# A minibinder against a DUF732 protein, side chain by side chain

A phenylalanine sits among small hydrophobic side chains on a helical surface fringed with charges. This is our site on the target, a DUF732 domain-containing protein from Mycobacteriaceae.

Target sequence: MVLALGMALGVAPSASASEASYVDRLESQFPFLTPAQLLPEGHKVCRFVSAGRPVGDAIPMIVKDLAVTVAVAFEISAAAAEELGC

Starting minibinder, 71 residues: MTLKEIIEKLEAIDAKKSKLSDEDVAKLKVVKEFVKRQYSDPNVDENSTEYRGGKKYAEEFVAKAEAKVNA

All structures and binding outcomes here are computed predictions, not measurements. Each mutant is compared with the parent sequence, meaning the best design so far.

## Helix 2 and the approach to target V70

Binder V30 rests against target V55, F74 and S77, while binder G53 grazes target V70. What does V30A+G53I do?

Result: Predicted binding is weaker, and no reliable pose emerges. Alanine may leave a gap, or isoleucine may crowd the interface; the pair cannot tell us which.

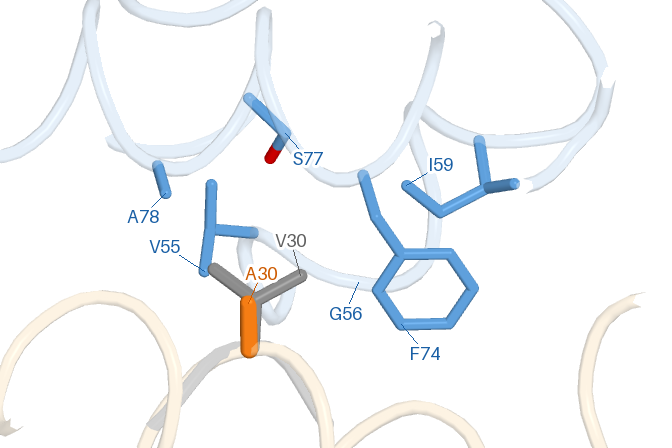
V30A overlaid on the parent pose near target V55, F74 and S77, with the old side chain gray, the new orange and target residues blue. These views use one predicted model apiece and draw its polar contacts as dashes; only those that persist from model to model count as bonds in the text.

Binder K27 forms a salt bridge with target E75 and touches A78. How does K27L fare?

Result: It scores level with the parent sequence, so lysine stays. Leucine lies against target E75 and A78, and this packing may offset the lost charge pair.

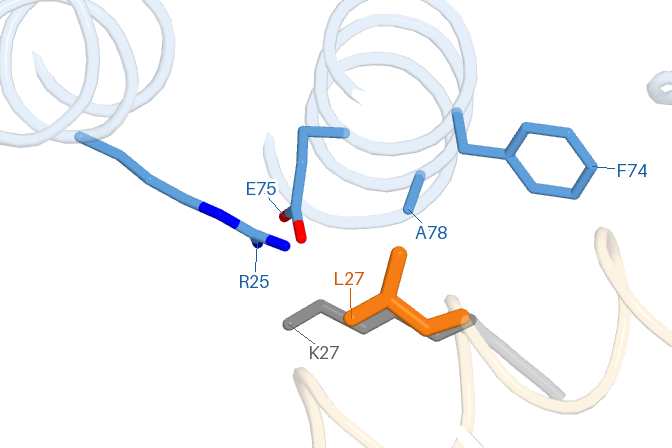
K27L beside target E75 and A78.

What about G53F alone, placing a ring where the binder's glycine skims target V70?

Result: The mutant underperforms in silico and cannot be placed with confidence. There is probably too little room for a bulky side chain.

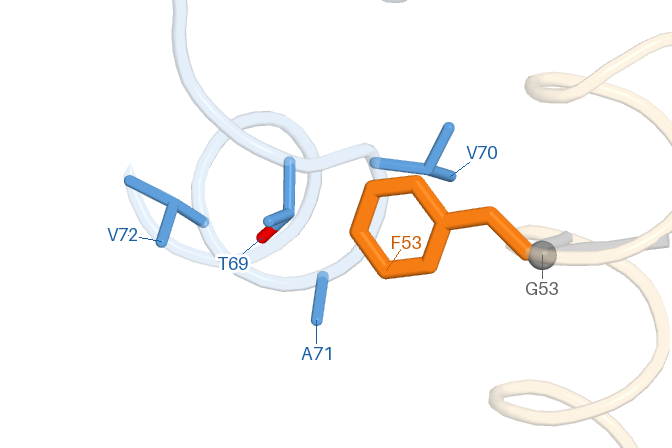
G53F overlaid on the parent pose near target V70 and A71.

## Around target A71 and P54

Binder Y57 contacts target A71 and F74 and hydrogen-bonds to E75. What follows from Y57G?

Result: Predicted affinity is far lower, with no dependable pose. Glycine removes all side-chain packing, and its flexibility may also loosen helix 3.

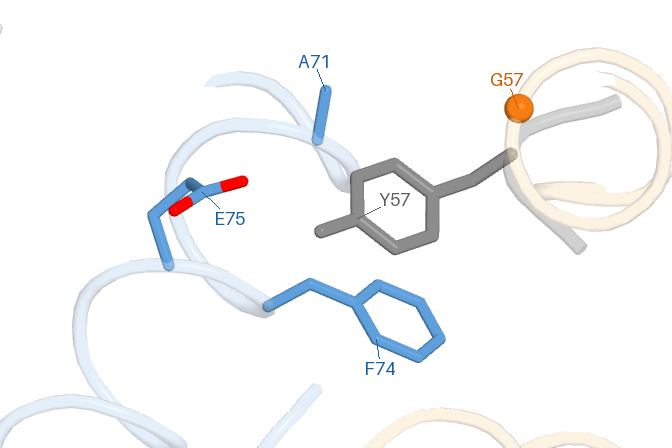
Y57G overlaid on the parent pose beside target A71, F74 and E75.

Binder E33 leans on target P54 and hydrogen-bonds to the backbone of V55. Does shortening it by one carbon, E33D, matter?

Result: The mutant scores above the parent sequence and replaces it. Aspartate still touches P54 but lacks the hydrogen bond in this model, so the contacts do not explain the gain.

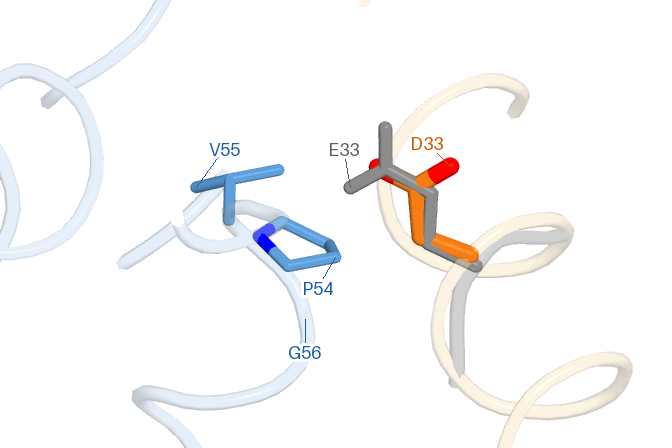
E33D beside target P54, V55 and G56.

## The surface from target F74 to P60

Binder V31 touches target F74, and binder E50 lies on target P60. What happens with V31W+E50W?

Result: Predicted binding is much weaker, and the pose is uncertain. Either tryptophan could be too large to let the helices settle against the target.

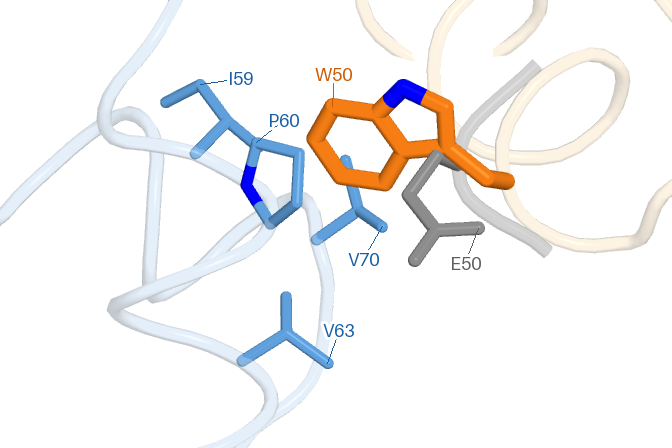
E50W overlaid on the parent pose near target P60, V63 and V70.

Binder V30 now meets target V55, F74, S77 and A78, while binder F34 meets target I59 and F74. How does this surface take V30M+F34W?

Result: The mutant scores far below the parent sequence, without a trustworthy pose. Both substitutions stay hydrophobic but add volume, suggesting a problem of fit at one or both positions.

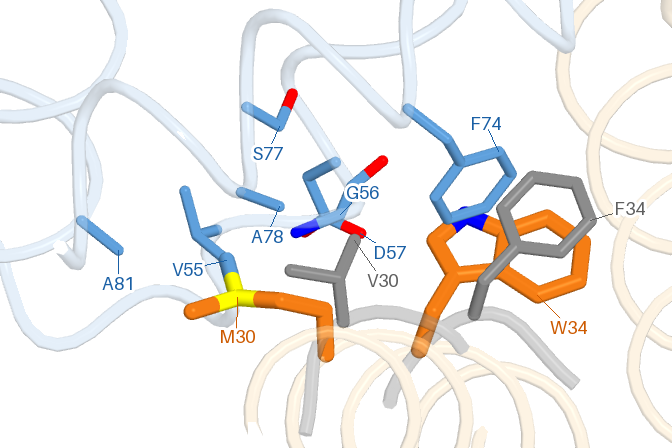
V30M+F34W among target V55, G56, F74 and S77.

Binder D22 sits near the like-charged target E82, and binder E50 rests on target P60. What would you expect from D22T+E50R?

Result: It underperforms badly in silico, and its placement is unresolved. Arginine may suit the nonpolar patch around P60 poorly, but threonine could also be responsible.

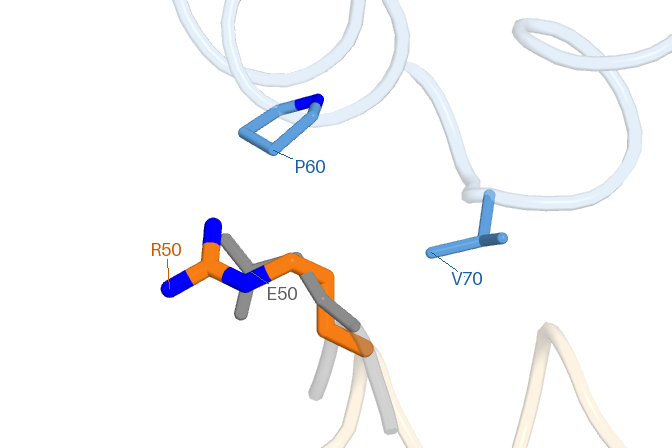
E50R near target P60 and V70.

Suppose valine replaces both binder F34, against target I59 and F74, and binder E50, against target P60. Where does F34V+E50V land?

Result: Predicted affinity is lower. Binder V34 keeps only target F74, and binder V50 merely brushes target V70, although binder D33 gains contact with target V55. Valine seems too short at one or both positions.

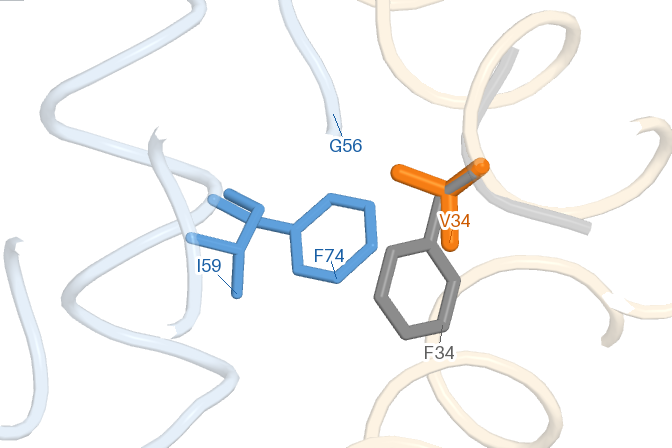
F34V beside target I59 and F74.

## The acidic rim and positions outside the interface

Binder Y57 touches target A71, F74 and E75, whereas binder A65 has no steady partner on the target. What comes of Y57T+A65M?

Result: The mutant scores below the parent sequence. Threonine still meets A71 and F74 but loses the hydrogen bond to E75, and methionine makes no lasting contact. The cost might lie in that bond, in threonine's branching, which helices disfavor, or in an indirect effect of methionine.

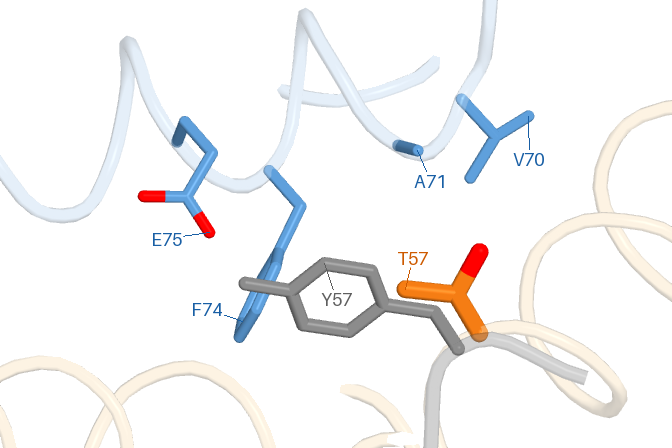
Y57T beside target A71, F74 and E75.

Binder I6, in helix 1, makes no persistent target contact. Does I6L change anything?

Result: Predicted affinity is essentially unchanged, and isoleucine is retained. Leucine also stays off the target, as expected for a conservative swap here. Binder R37 gains packing against target D57, without evident benefit.

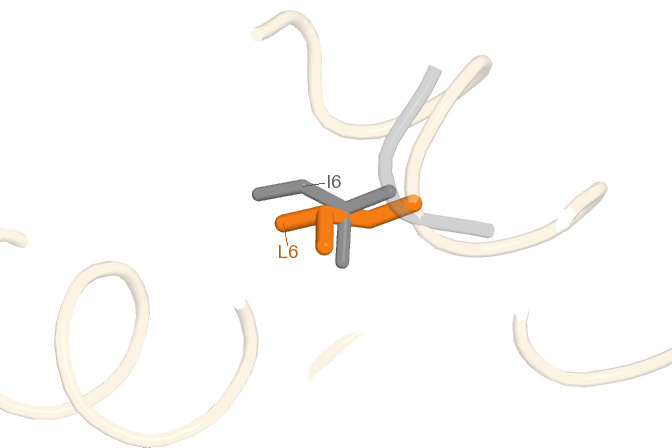
I6L, with no target residue near enough to draw.

Return to binder D22, near target E82, and binder Y57, against target A71, F74 and E75. What does D22S+Y57S bring?

Result: Predicted binding is stronger, and both serines join the parent sequence. Binder S22 hydrogen-bonds to E82, while S57 keeps A71 and F74 but loses the bond to E75. Binder A26, K27 and F34 gain packing on target A78, E75 and V70, respectively, and binder E23 no longer lies near the like-charged E75. Trading repulsion for a hydrogen bond plausibly helps, and a small, unbranched residue at 57 may allow closer seating, but neither substitution is tested alone.

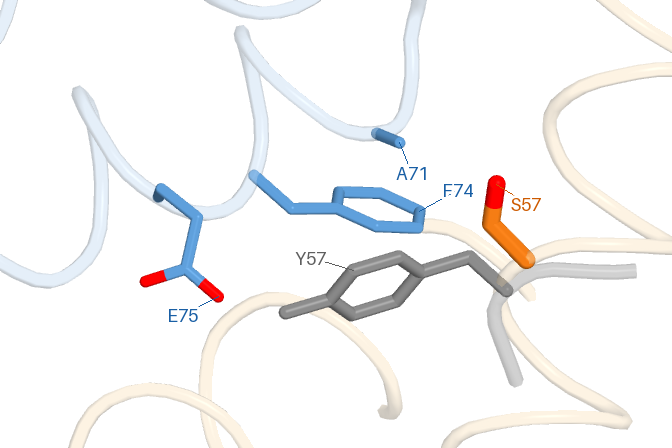
Y57S beside target A71, F74 and E75.

## The hydrophobic patch around target V70

Binder F34 now reaches target I59, V70 and F74. How does F34L compare?

Result: It scores far below the parent sequence, with no convincing pose. Leucine is hydrophobic too, so the ring's reach and flat shape probably matter.

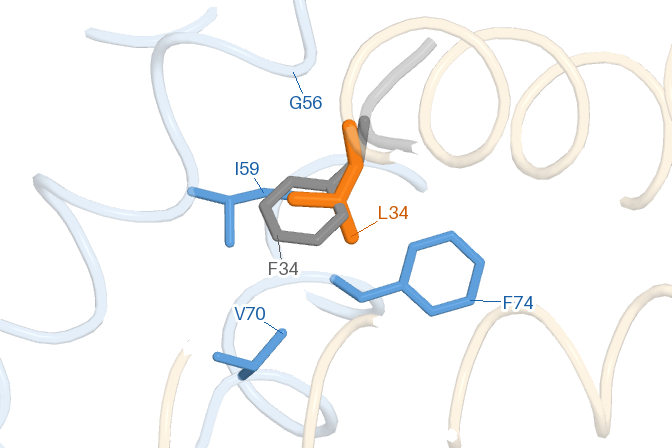
F34L among target I59, V70 and F74.

Binder A26 nestles against target A78 and E82, and binder F34 against target I59, V70 and F74. What about A26K+F34M?

Result: Predicted affinity is much lower, and no bound arrangement is clear. Lysine may crowd a tight spot despite the nearby acid, and methionine may fail to replace the ring.

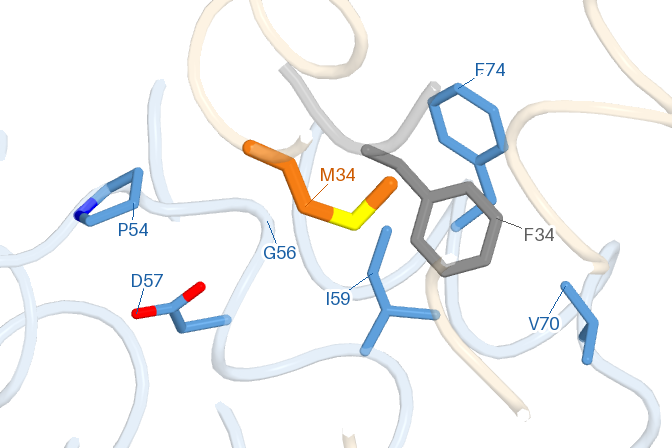
F34M among target I59, V70 and F74.

Binder E50 at this point touches target P60 and V70. What does E50L do on its own?

Result: It outperforms the parent sequence in silico by a wide margin and is carried forward. Leucine lies against target P60 and V63, and binder S57 gains a hydrogen bond to the backbone of target A71. Leucine probably covers this nonpolar patch without the cost of burying a charge, reaching farther than valine with less bulk than tryptophan.

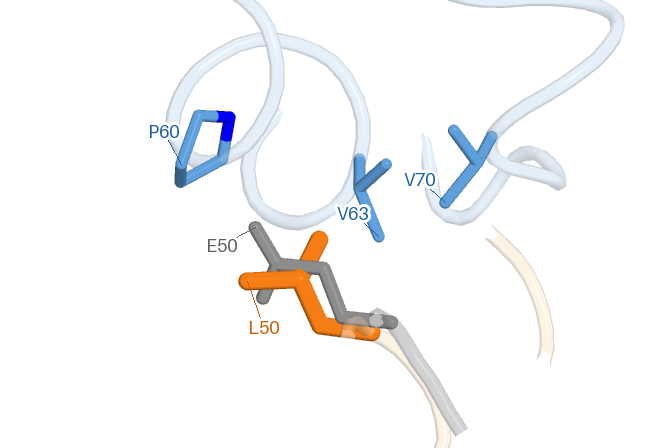
E50L beside target P60, V63 and V70.

Binder G53 lightly touches target V70, and binder G54 skims target V70 and F74. What is the effect of G53M+G54V?

Result: Predicted binding is far weaker, with no reliable pose, so both glycines stay. Helix 3 probably passes too close to the target for one or both side chains, consistent with G53F.

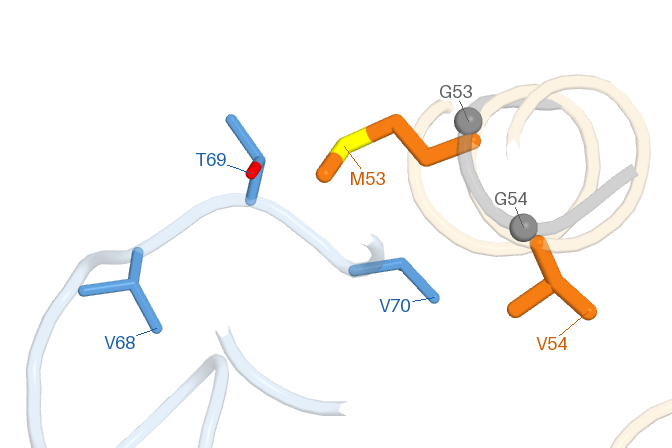
G53M+G54V overlaid on the parent pose near target V68, T69 and V70.

## The whole interface

The best design carries D22S+E33D+E50L+Y57S and scores far above the starting minibinder.

Its sequence: MTLKEIIEKLEAIDAKKSKLSSEDVAKLKVVKDFVKRQYSDPNVDENSTLYRGGKKSAEEFVAKAEAKVNA

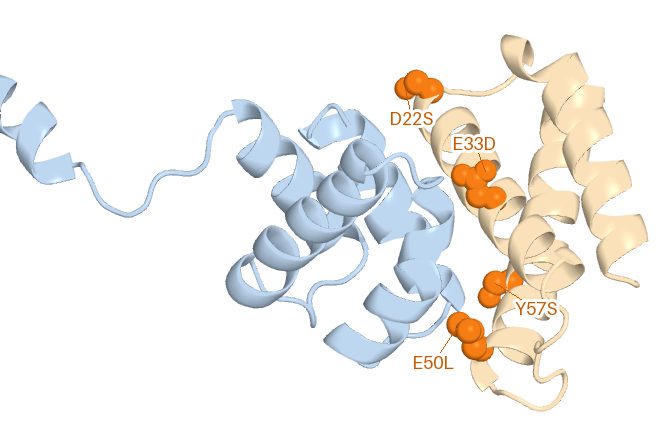
The final complex, with the target pale blue, the binder pale orange and side chains that differ from the start as orange spheres.

What does this target want? The predictions favor a closely fitted hydrophobic center, with binder V30, V31 and F34 around target F74, and leucine at binder position 50 on target P60 and V63. Single substitutions support F34 and L50; the evidence for the valines comes only from pairs.

At the rim, they favor short polar side chains. In the final model, binder D33 hydrogen-bonds to the target backbone at V55 and G56, while binder S22 and S57, favored as a pair, bond to target E82 and the backbone of A71. Binder K27 and R37 form salt bridges with target E75 and D57, though leucine does about as well at 27.

Where the binder approaches closely, at A26, G53 and G54, the predictions favor staying small, most clearly at 53. They argue against glycine at 57, replacing the phenylalanine at 34, and adding bulk to the center merely because it is hydrophobic.